Side-chain substitutions at the interface of a nanobody with the toxin HigB-2

The target was the bacterial toxin HigB-2: MVIVETSVFTRLVCQLMEDEQYRKLQLVLIDNPKAGAVIPGSGGLRKVRWNLAGQGKRGGLRVIYYWTGALNEIYMLYVYSKNVRSDLSREQLRQLKQVVMKWEQ

The starting binder was a nanobody (VHH) of 117 residues: QVQLQESGGGLVQAGGSLRLSCAASGSISSLYAMGWYRQAPGKQRELVAVIWGDSPQYADSVKGRFTISRDNAKNTVYLQMDSLRPEDTAVYYCNAESLGISGDDYWGQGTQVTVSS

Structure prediction before any mutation:
């Protein structure tokens, strides 16, 4: 299993969680790449909730990723606090769909 | 492939405001996130704000003072900088991110922001 990060994901994840917490997230996704639900209309993008241990009222994070299936790669695309947004907008889904379709070529 | 053109930097008094603009052109259909980073002399470049669609995220140091927005019709991202402080002095760079294409991300040339005390 190969994990590939976008540059913006790397910078955001460094701000939102400690390295140990991110390593745990990586291991969970390596063990079960279907852990996040497929986002309807996205062409296979997934969203997973990730709750930071001992954080109390901070709430959880949302991680957007794409699992390539047979190629056994996970693309870590974006991460955000649930206080920012609960769901992706139609425009975000359209953008991701077009990018994912280019990947499948 | 993608060209980013920044504008709006300058000298401003502490407590004042500036608005930065960054226009994207070229092969922009693959872009999903745009944002602003800054680099003070002798420091590493750091994230200021990023926006994907209409969902902004901010560095803690600027939260509540800076606002990122995006005009998709013009392919332009803006950074409204209010309540500026001397520690906000830096070169500000626009960044655009594409997914899974051989290019990683794209950077503008930078615009200087100087906040006098």
């Amino acid at each position: 299993m190969v994990i590939v990060e976008t540059s913006v994901f790397t910078r955001l994840v460094c701000q939102l969680m400690e390295d140990e917490q991110y390593r745990k997230l990586q291991l969970v996704l390596i063990d079960n790449p279907k852990a996040g639900a497929v986002i309807p209309g996205s062409g296979g993008l997934r969203k997973v909730r990730w709750n930071l241990a001992g954080q109390g009222k901070r709430g959880g994070l949302r991680v957007i990723y794409y699992w390539t299936g047979a190629l056994n790669e996970i693309y870590m695309l974006y991460v955000y606090s649930k206080n920012v947004r609960s769901d992706l907008s139609r425009e975000q889904l359209r953008q991701l769909k077009q990018v994912v379709m280019k990947w499948e070529q | 492939q993608v060209q980013l053109q920044e504008s709006g930097g300058g000298l401003v008094q502490a407590g004042g405001s500036l608005r930065l603009s960054c226009a994207a052109s070229g092969s922009i259909s693959s872009l999903y996130a745009m944002g602003w980073y800054r680099q003070a002399p002798g420091k590493q470049r750091e994230l200021v704000a990023v926006i994907w669609g209409d969902s902004p995220q901010y560095a803690d140091s600027v939260k509540g003072r800076f606002t990122i927005s995006r005009d998709n019709a013009k392919n332009t991202v803006y950074l409204q900088m209010d309540s500026l402080r001397p520690e906000d002095t830096a070169v500000y760079y626009c960044n655009a991110e594409s997914l899974g294409i051989s290019g990683d991300d794209y950077w503008g040339q930078g615009t200087q922001v100087t906040v006098s005390s």

The site comprised a helical stretch of the target from Ser7 to Leu16, strand residues including Val4 and Tyr78 to Ser81, and a region of loop and helix from Val84 to Trp103. At the start, the nanobody's CDR2 loop lay against target Tyr78, Arg85 and Gln92, CDR1 and CDR3 met target Val8, and the framework covered target Arg11 and Gln15. Residues were numbered sequentially along each chain, not by an antibody scheme.

All structures and all effects on binding were computed rather than measured. Each variant was made from, and compared with, the best binder up to that point, termed the parent sequence.

The Glu97Leu/Leu99Tyr variant was predicted to reduce binding. In the parent sequence, Glu97 packed against target Thr6, Ser7 and Val8 and hydrogen-bonded to the backbone of the last two, while binder Leu99 touched target Leu77 and Val99. The variant could not be placed reliably on the target, and the effects of the two CDR3 substitutions could not be separated.

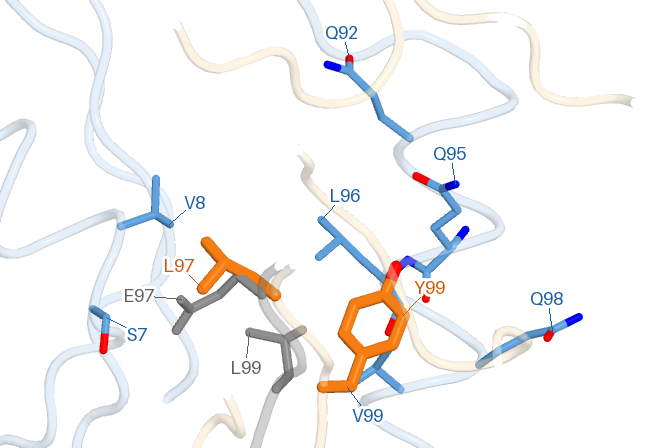
Glu97Leu/Leu99Tyr laid onto the parent pose near target Ser7, Val8 and Val99, with old side chains in gray, new ones in orange and target residues in blue. These views use one predicted model apiece and draw its polar contacts as dashes; the description keeps to bonds found in a majority of the models.

For Trp52Arg/Gly100Asp, predicted affinity fell. Binder Trp52 had rested against target Tyr78, Leu88, Gln92 and Leu96, with hydrogen bonds to Gln92 and Gln95, whereas binder Gly100 only grazed target Trp103. No dependable pose emerged. Putting a charge in place of an indole among largely nonpolar neighbors was a plausible cause, although Asp100 may have contributed.

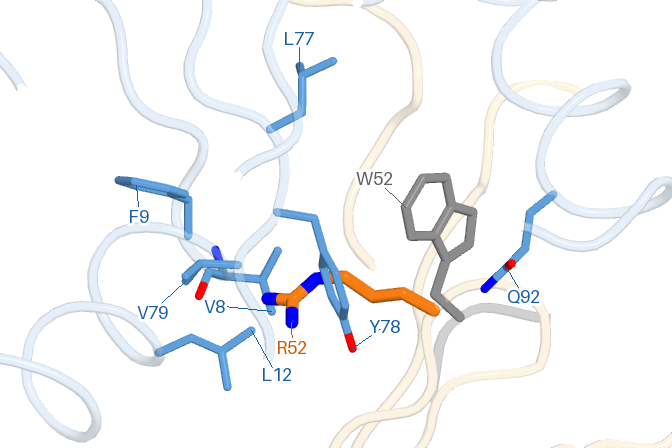
Trp52Arg laid onto the parent pose near target Leu12, Tyr78 and Gln92.

The binder with Pro56Met/Ala59Glu was a weaker predicted hit than the parent sequence. The original CDR2 residues had made only marginal contact with target Val84 and Gln15, respectively, and the variant's placement was uncertain, so the contacts did not explain the loss.

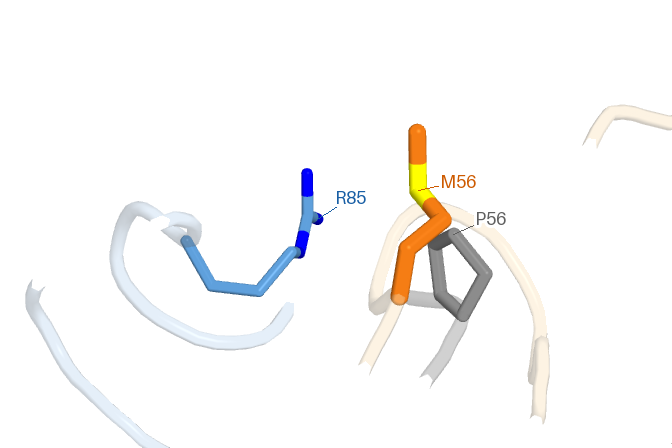
Pro56Met beside target Arg85.

Carrying Gly53Arg/Gln57His, the binder was impaired in predicted binding. Its Gly53 had lain at the edge of target Gln92 and Gln95, while its Gln57 packed against target Leu12 and Tyr80 and hydrogen-bonded to Tyr78 and the Val79 backbone. Histidine may have been unable to reproduce those bonds, or arginine may have crowded the loop, but there was no reliable pose to examine.

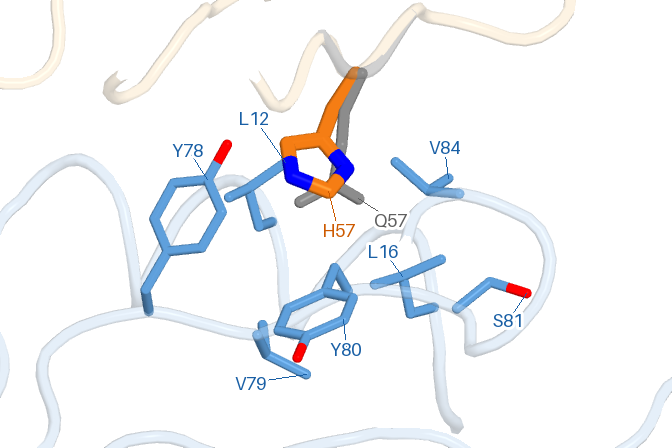
Gln57His laid onto the parent pose near target Leu12, Tyr78, Val79 and Tyr80.

The Gly53Arg/Pro56Leu variant reduced computed binding. Neither original residue did more than brush the target, yet the variant had no well-defined pose. Because glycine permits unusual backbone angles and proline restricts them, one or both may have served to shape CDR2.

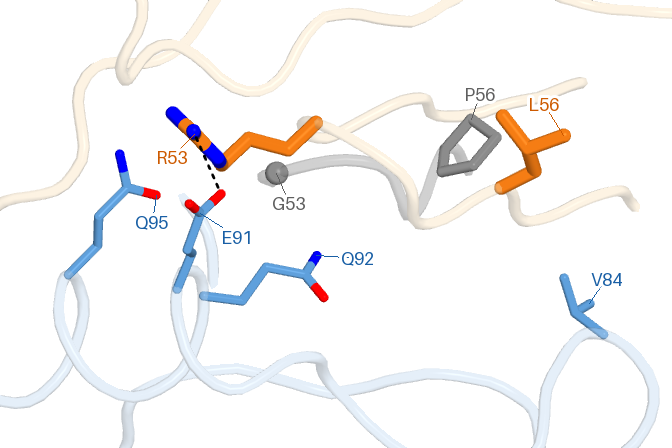
Gly53Arg/Pro56Leu near target Val84, Glu91, Gln92 and Gln95.

For Ser55Leu/Ser98Thr, predicted affinity rose, and the variant became the parent sequence. Binder Ser55 had hydrogen-bonded to target Arg85 and Gln92; leucine instead nestled against target Tyr78, Tyr80, Val84 and Arg85. Binder Thr98 just reached target Val99, where serine had made no steady contact. Elsewhere, binder Tyr32 and Gly100 gained hydrogen bonds to target Gln98 and Ser7, and binder Gln57 lost its bond to target Tyr78. Covering the aromatic patch seemed the likelier benefit, although neither substitution was made alone.

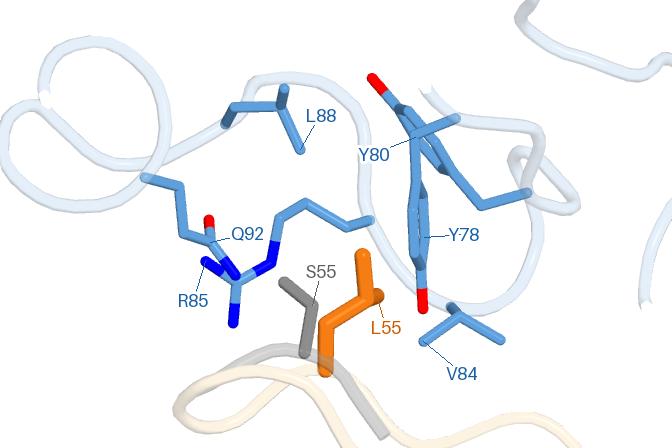
Ser55Leu among target Tyr78, Tyr80, Val84 and Arg85.

The binder with Leu55Asn was a far weaker predicted hit. The packing against target Tyr78, Tyr80, Val84 and Arg85 gave way to a complex with no reliable pose. Asparagine is close to leucine in size but polar, which suggested that this patch favored nonpolar surface over bulk alone.

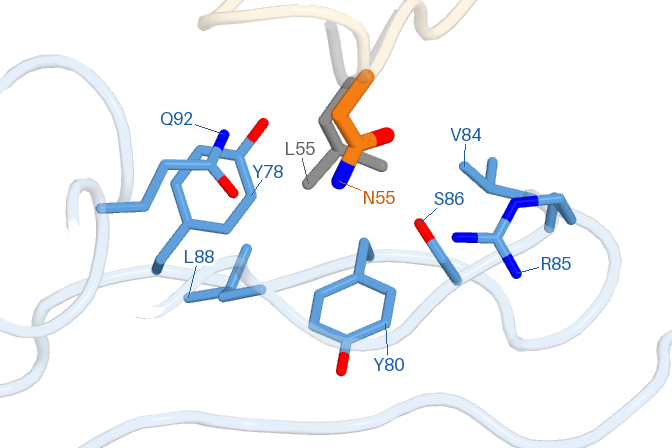
Leu55Asn among target Tyr78, Tyr80, Val84 and Arg85.

Carrying Ser102Val, the binder was essentially unchanged in predicted binding, and the substitution was not kept. Serine had scarcely touched target Ser7, and valine made no steady contact. A few interactions shifted elsewhere, but this side chain appeared to lie outside the main interface.

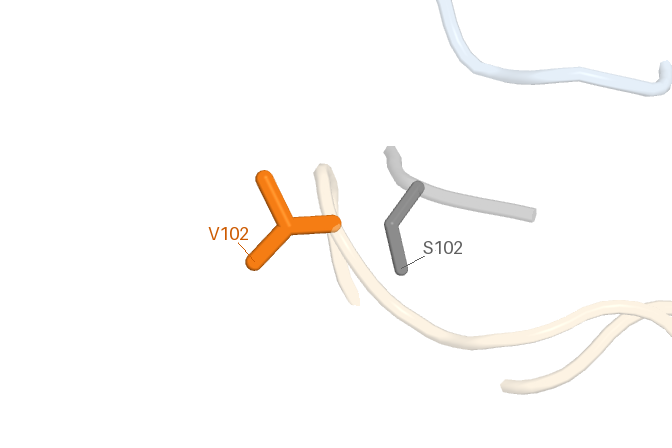
Ser102Val, with no target residue close enough to be drawn.

The Glu97Leu variant improved predicted binding and became the parent sequence. Glutamate had formed a salt bridge with target Arg11 and a hydrogen bond to the Val8 backbone; leucine simply packed against both residues. Binder Leu47 and Gln57 gained hydrogen bonds to target Gln15 and Ser81, while binder Tyr32 lost its bond to target Gln98. Burying a carboxylate is costly, and the valine and the aliphatic stem of the arginine probably suited leucine better.

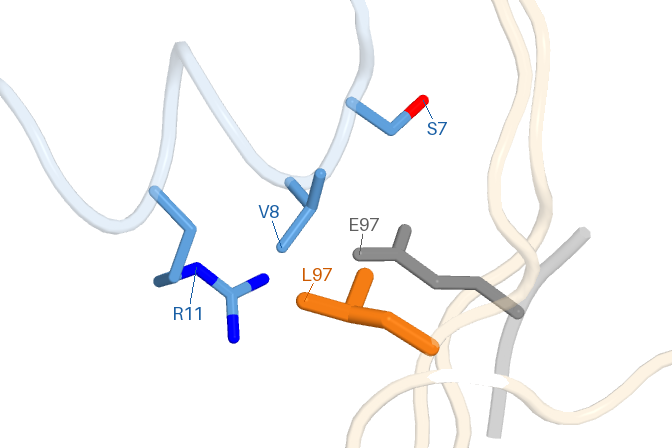
Glu97Leu beside target Ser7, Val8 and Arg11.

For Leu99Tyr, predicted affinity fell. Leucine had touched target Val8, whereas tyrosine lay against target Val99 and Lys102 and hydrogen-bonded to Gln98. Losses elsewhere included the packing of binder Leu97 against target Arg11 and the backbone bond from binder Gly100 to target Ser7, suggesting that the larger ring displaced CDR3. Tyrosine thus became the likelier liability in the earlier Glu97Leu/Leu99Tyr pair, although the parent sequences differed.

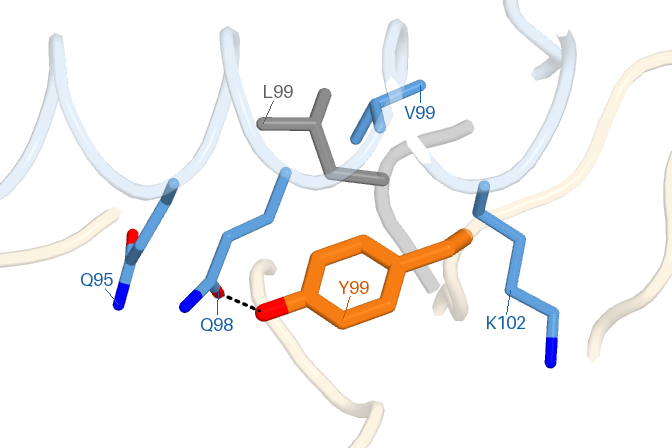
Leu99Tyr near target Gln98, Val99 and Lys102, with the old binder laid onto the new pose.

The binder with Ala33Leu was a stronger predicted hit and was adopted as the parent sequence. Alanine in CDR1 had hardly reached target Val8, but leucine packed against both Val8 and Leu12, apparently filling space over the nonpolar face of that helix. Binder Ser30 gained a hydrogen bond to target Gln95, and a backbone bond to target Ser7 passed from binder Gly103 to Thr98.

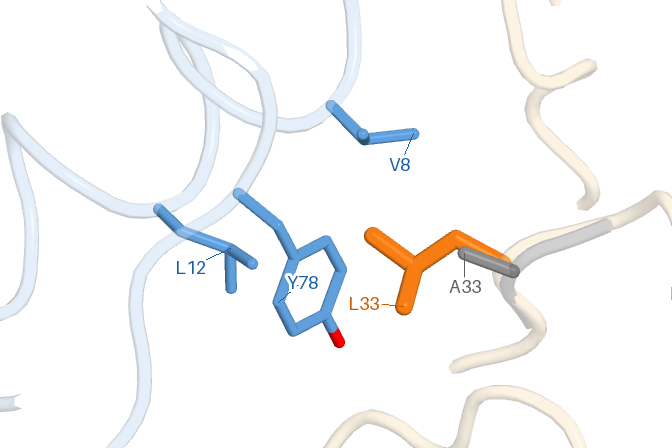
Ala33Leu beside target Val8, Leu12 and Tyr78.

Carrying Asp54Asn/Leu97Pro, the binder was severely impaired in predicted binding. Neutral Asn54 lost the salt bridge to target Arg85, and Pro97 kept only a faint contact with target Ser7 where leucine had covered Ser7, Val8 and Arg11. In CDR1, Ser30 and Leu31 lost their contacts with target Gln95, and binder Leu33 left target Leu12. Either substitution could have been responsible.

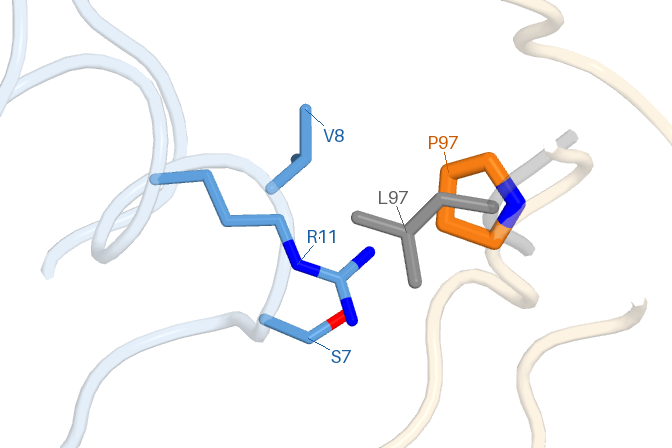
Leu97Pro beside target Ser7, Val8 and Arg11.

The Trp52Leu/Leu55Ile variant greatly reduced computed binding. Leu52 retained contact with target Tyr78 and the backbone bond to Gln92, but lost the packing against Leu88, Gln92 and Leu96 and the bond to Gln95. Binder Ile55 met target Leu88 and Gln92 instead of Tyr78, Val84 and Arg85. Together, the two aliphatic residues seemed unable to cover the original surface.

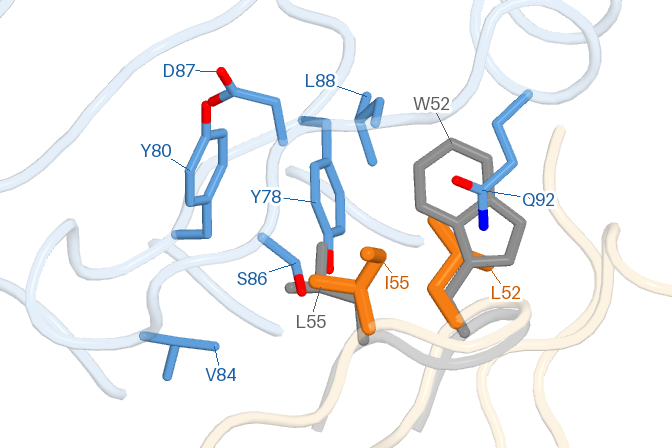
Trp52Leu/Leu55Ile near target Tyr78, Val84, Leu88 and Gln92.

For Asp54Val/Leu99Tyr, predicted affinity fell. Valine gave up the salt bridge to target Arg85. Binder Leu99 had by now touched target Val8, Gln95, Leu96 and Val99; tyrosine kept most of this packing and added hydrogen bonds to target Thr6 and the Leu77 backbone. These additions did not yield a better design, and since Leu99Tyr had been unfavorable alone, the loss could not be assigned to the missing charge.

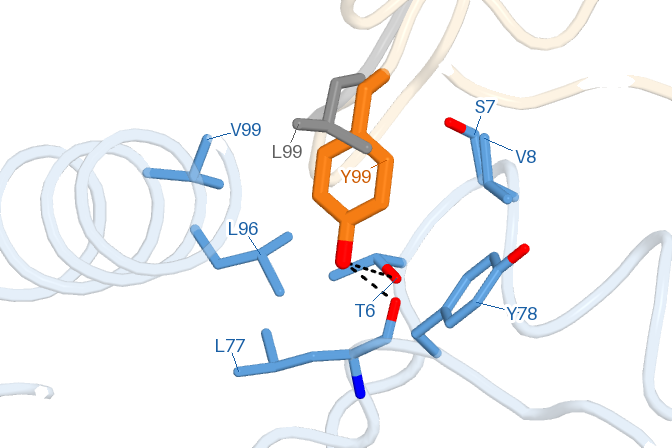
Leu99Tyr among target Thr6, Val8, Leu77, Leu96 and Val99.

The binder with Leu97Trp was a far weaker predicted hit. Despite its size, tryptophan packed only against target Val8, losing Ser7 and Arg11. Binder Ser30 and Leu31 again parted from target Gln95, and binder Leu33 from target Leu12. The indole was probably too bulky to let the neighboring CDR1 settle.

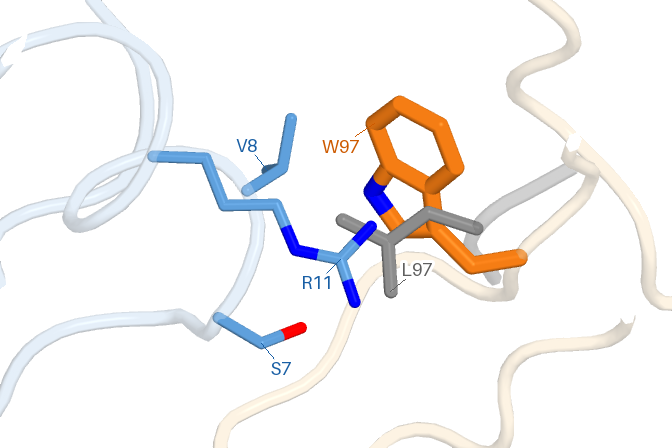
Leu97Trp beside target Ser7, Val8 and Arg11.

Carrying Leu97Glu/Ile101Leu, the binder was greatly impaired in modelled binding. Glu97 recovered its salt bridge with target Arg11 and hydrogen-bonded to Ser7 and the Val8 backbone, yet the same CDR1 contacts disappeared. Binder Ile101 had spanned target Val4, Thr6, Tyr75, Val99 and Trp103, of which leucine retained only Val4 and Trp103. The result agreed with the earlier preference for Leu97, though both substitutions may have mattered.

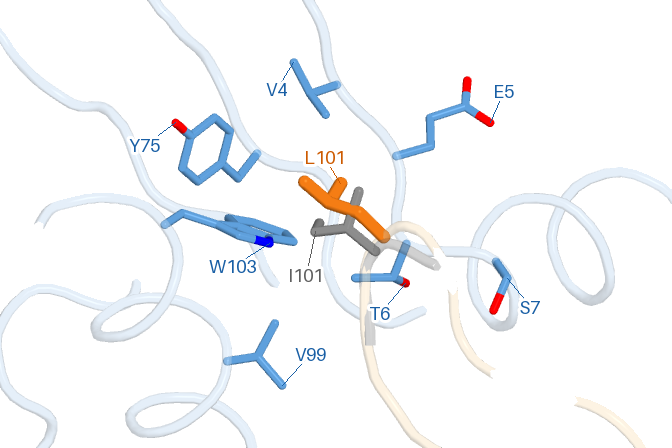
Ile101Leu among target Val4, Thr6, Tyr75, Val99 and Trp103.

The Trp52Ile variant sharply reduced predicted binding. Isoleucine touched only target Tyr78, forfeiting the packing against Leu88, Gln92 and Leu96 and the hydrogen bonds to Gln92 and Gln95. This substitution isolated position 52 and suggested that hydrophobicity alone could not replace the broad ring and NH donor of tryptophan.

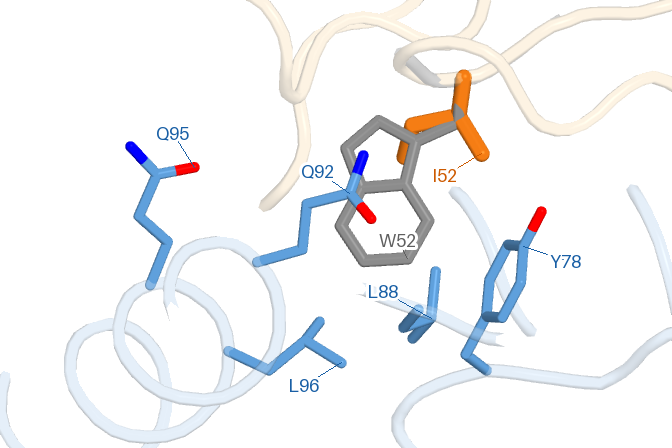
Trp52Ile among target Tyr78, Leu88, Gln92, Gln95 and Leu96.

For Pro56Ser/Asp105His, predicted affinity fell steeply. Binder Pro56 had come to pack against target Val84, which serine only grazed, and His105 made a glancing contact with target Arg11 in place of a salt bridge. Binder Gln57 also lost its bonds to the backbone of target Val79 and Ser81. The lost charge pairing, a loosened CDR2, or both could have accounted for the decline.

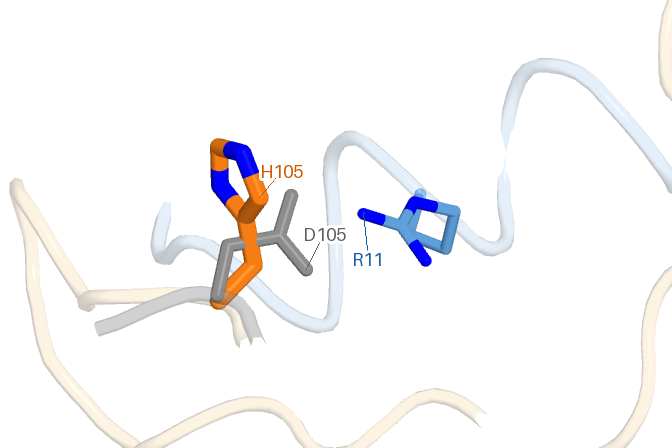
Asp105His beside target Arg11.

The binder with Leu31Gly/Ser102Pro was a stronger predicted hit, and both substitutions were kept. Gly31 largely gave up leucine's contact with target Gln95, while Pro102 brushed target Ser7 where serine had lacked a steady partner. Binder Gly103 regained a backbone bond to target Ser7 as binder Thr98 and Gly100 each lost one, and binder Leu99 left target Val99. These contacts did not explain the gain, which may have reflected loop conformation.

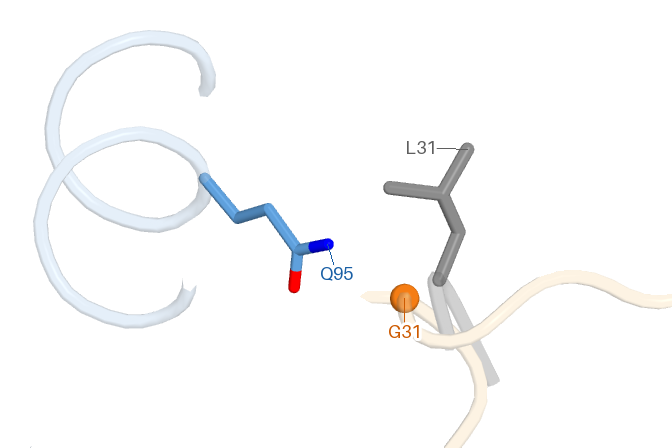
Leu31Gly beside target Gln95.

This variant, Leu31Gly/Ala33Leu/Ser55Leu/Glu97Leu/Ser98Thr/Ser102Pro relative to the start, was the best overall. Its interface was modelled with confidence, and it was predicted to bind far better than the starting nanobody.

Its sequence was: QVQLQESGGGLVQAGGSLRLSCAASGSISSGYLMGWYRQAPGKQRELVAVIWGDLPQYADSVKGRFTISRDNAKNTVYLQMDSLRPEDTAVYYCNALTLGIPGDDYWGQGTQVTVSS

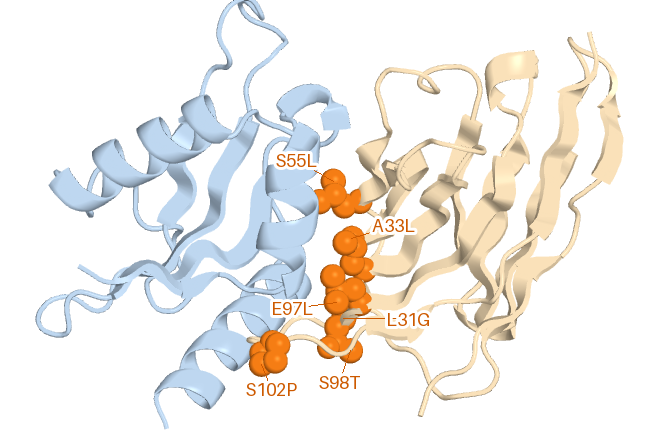
The final complex, with the target in pale blue, the binder in pale orange and side chains that differ from the start as orange spheres.

Taken together, the predictions favored closely fitted nonpolar side chains on two parts of HigB-2. Around target Tyr78 and the nearby helix, they favored a broad tryptophan at binder position 52 and a leucine at 55. Over target Val8, Arg11 and Leu12, they favored leucines at binder positions 33, 97 and 99, with binder Ile101 extending the interface toward target Tyr75 and Trp103. The best design also kept acidic Asp54 and Asp105 opposite target Arg85 and Arg11, and binder Gln57 bonded to the target backbone, although these residues, like Ile101, were only changed in pairs.

The predictions disfavored a smaller aliphatic residue at binder position 52, asparagine at 55, glutamate or tryptophan at 97, and tyrosine at 99. Every variant that removed either aspartate, or replaced binder Gly53 or Pro56, also fared worse. On this surface, a side chain of suitable size and nonpolar character was often predicted to be worth more than an additional hydrogen bond.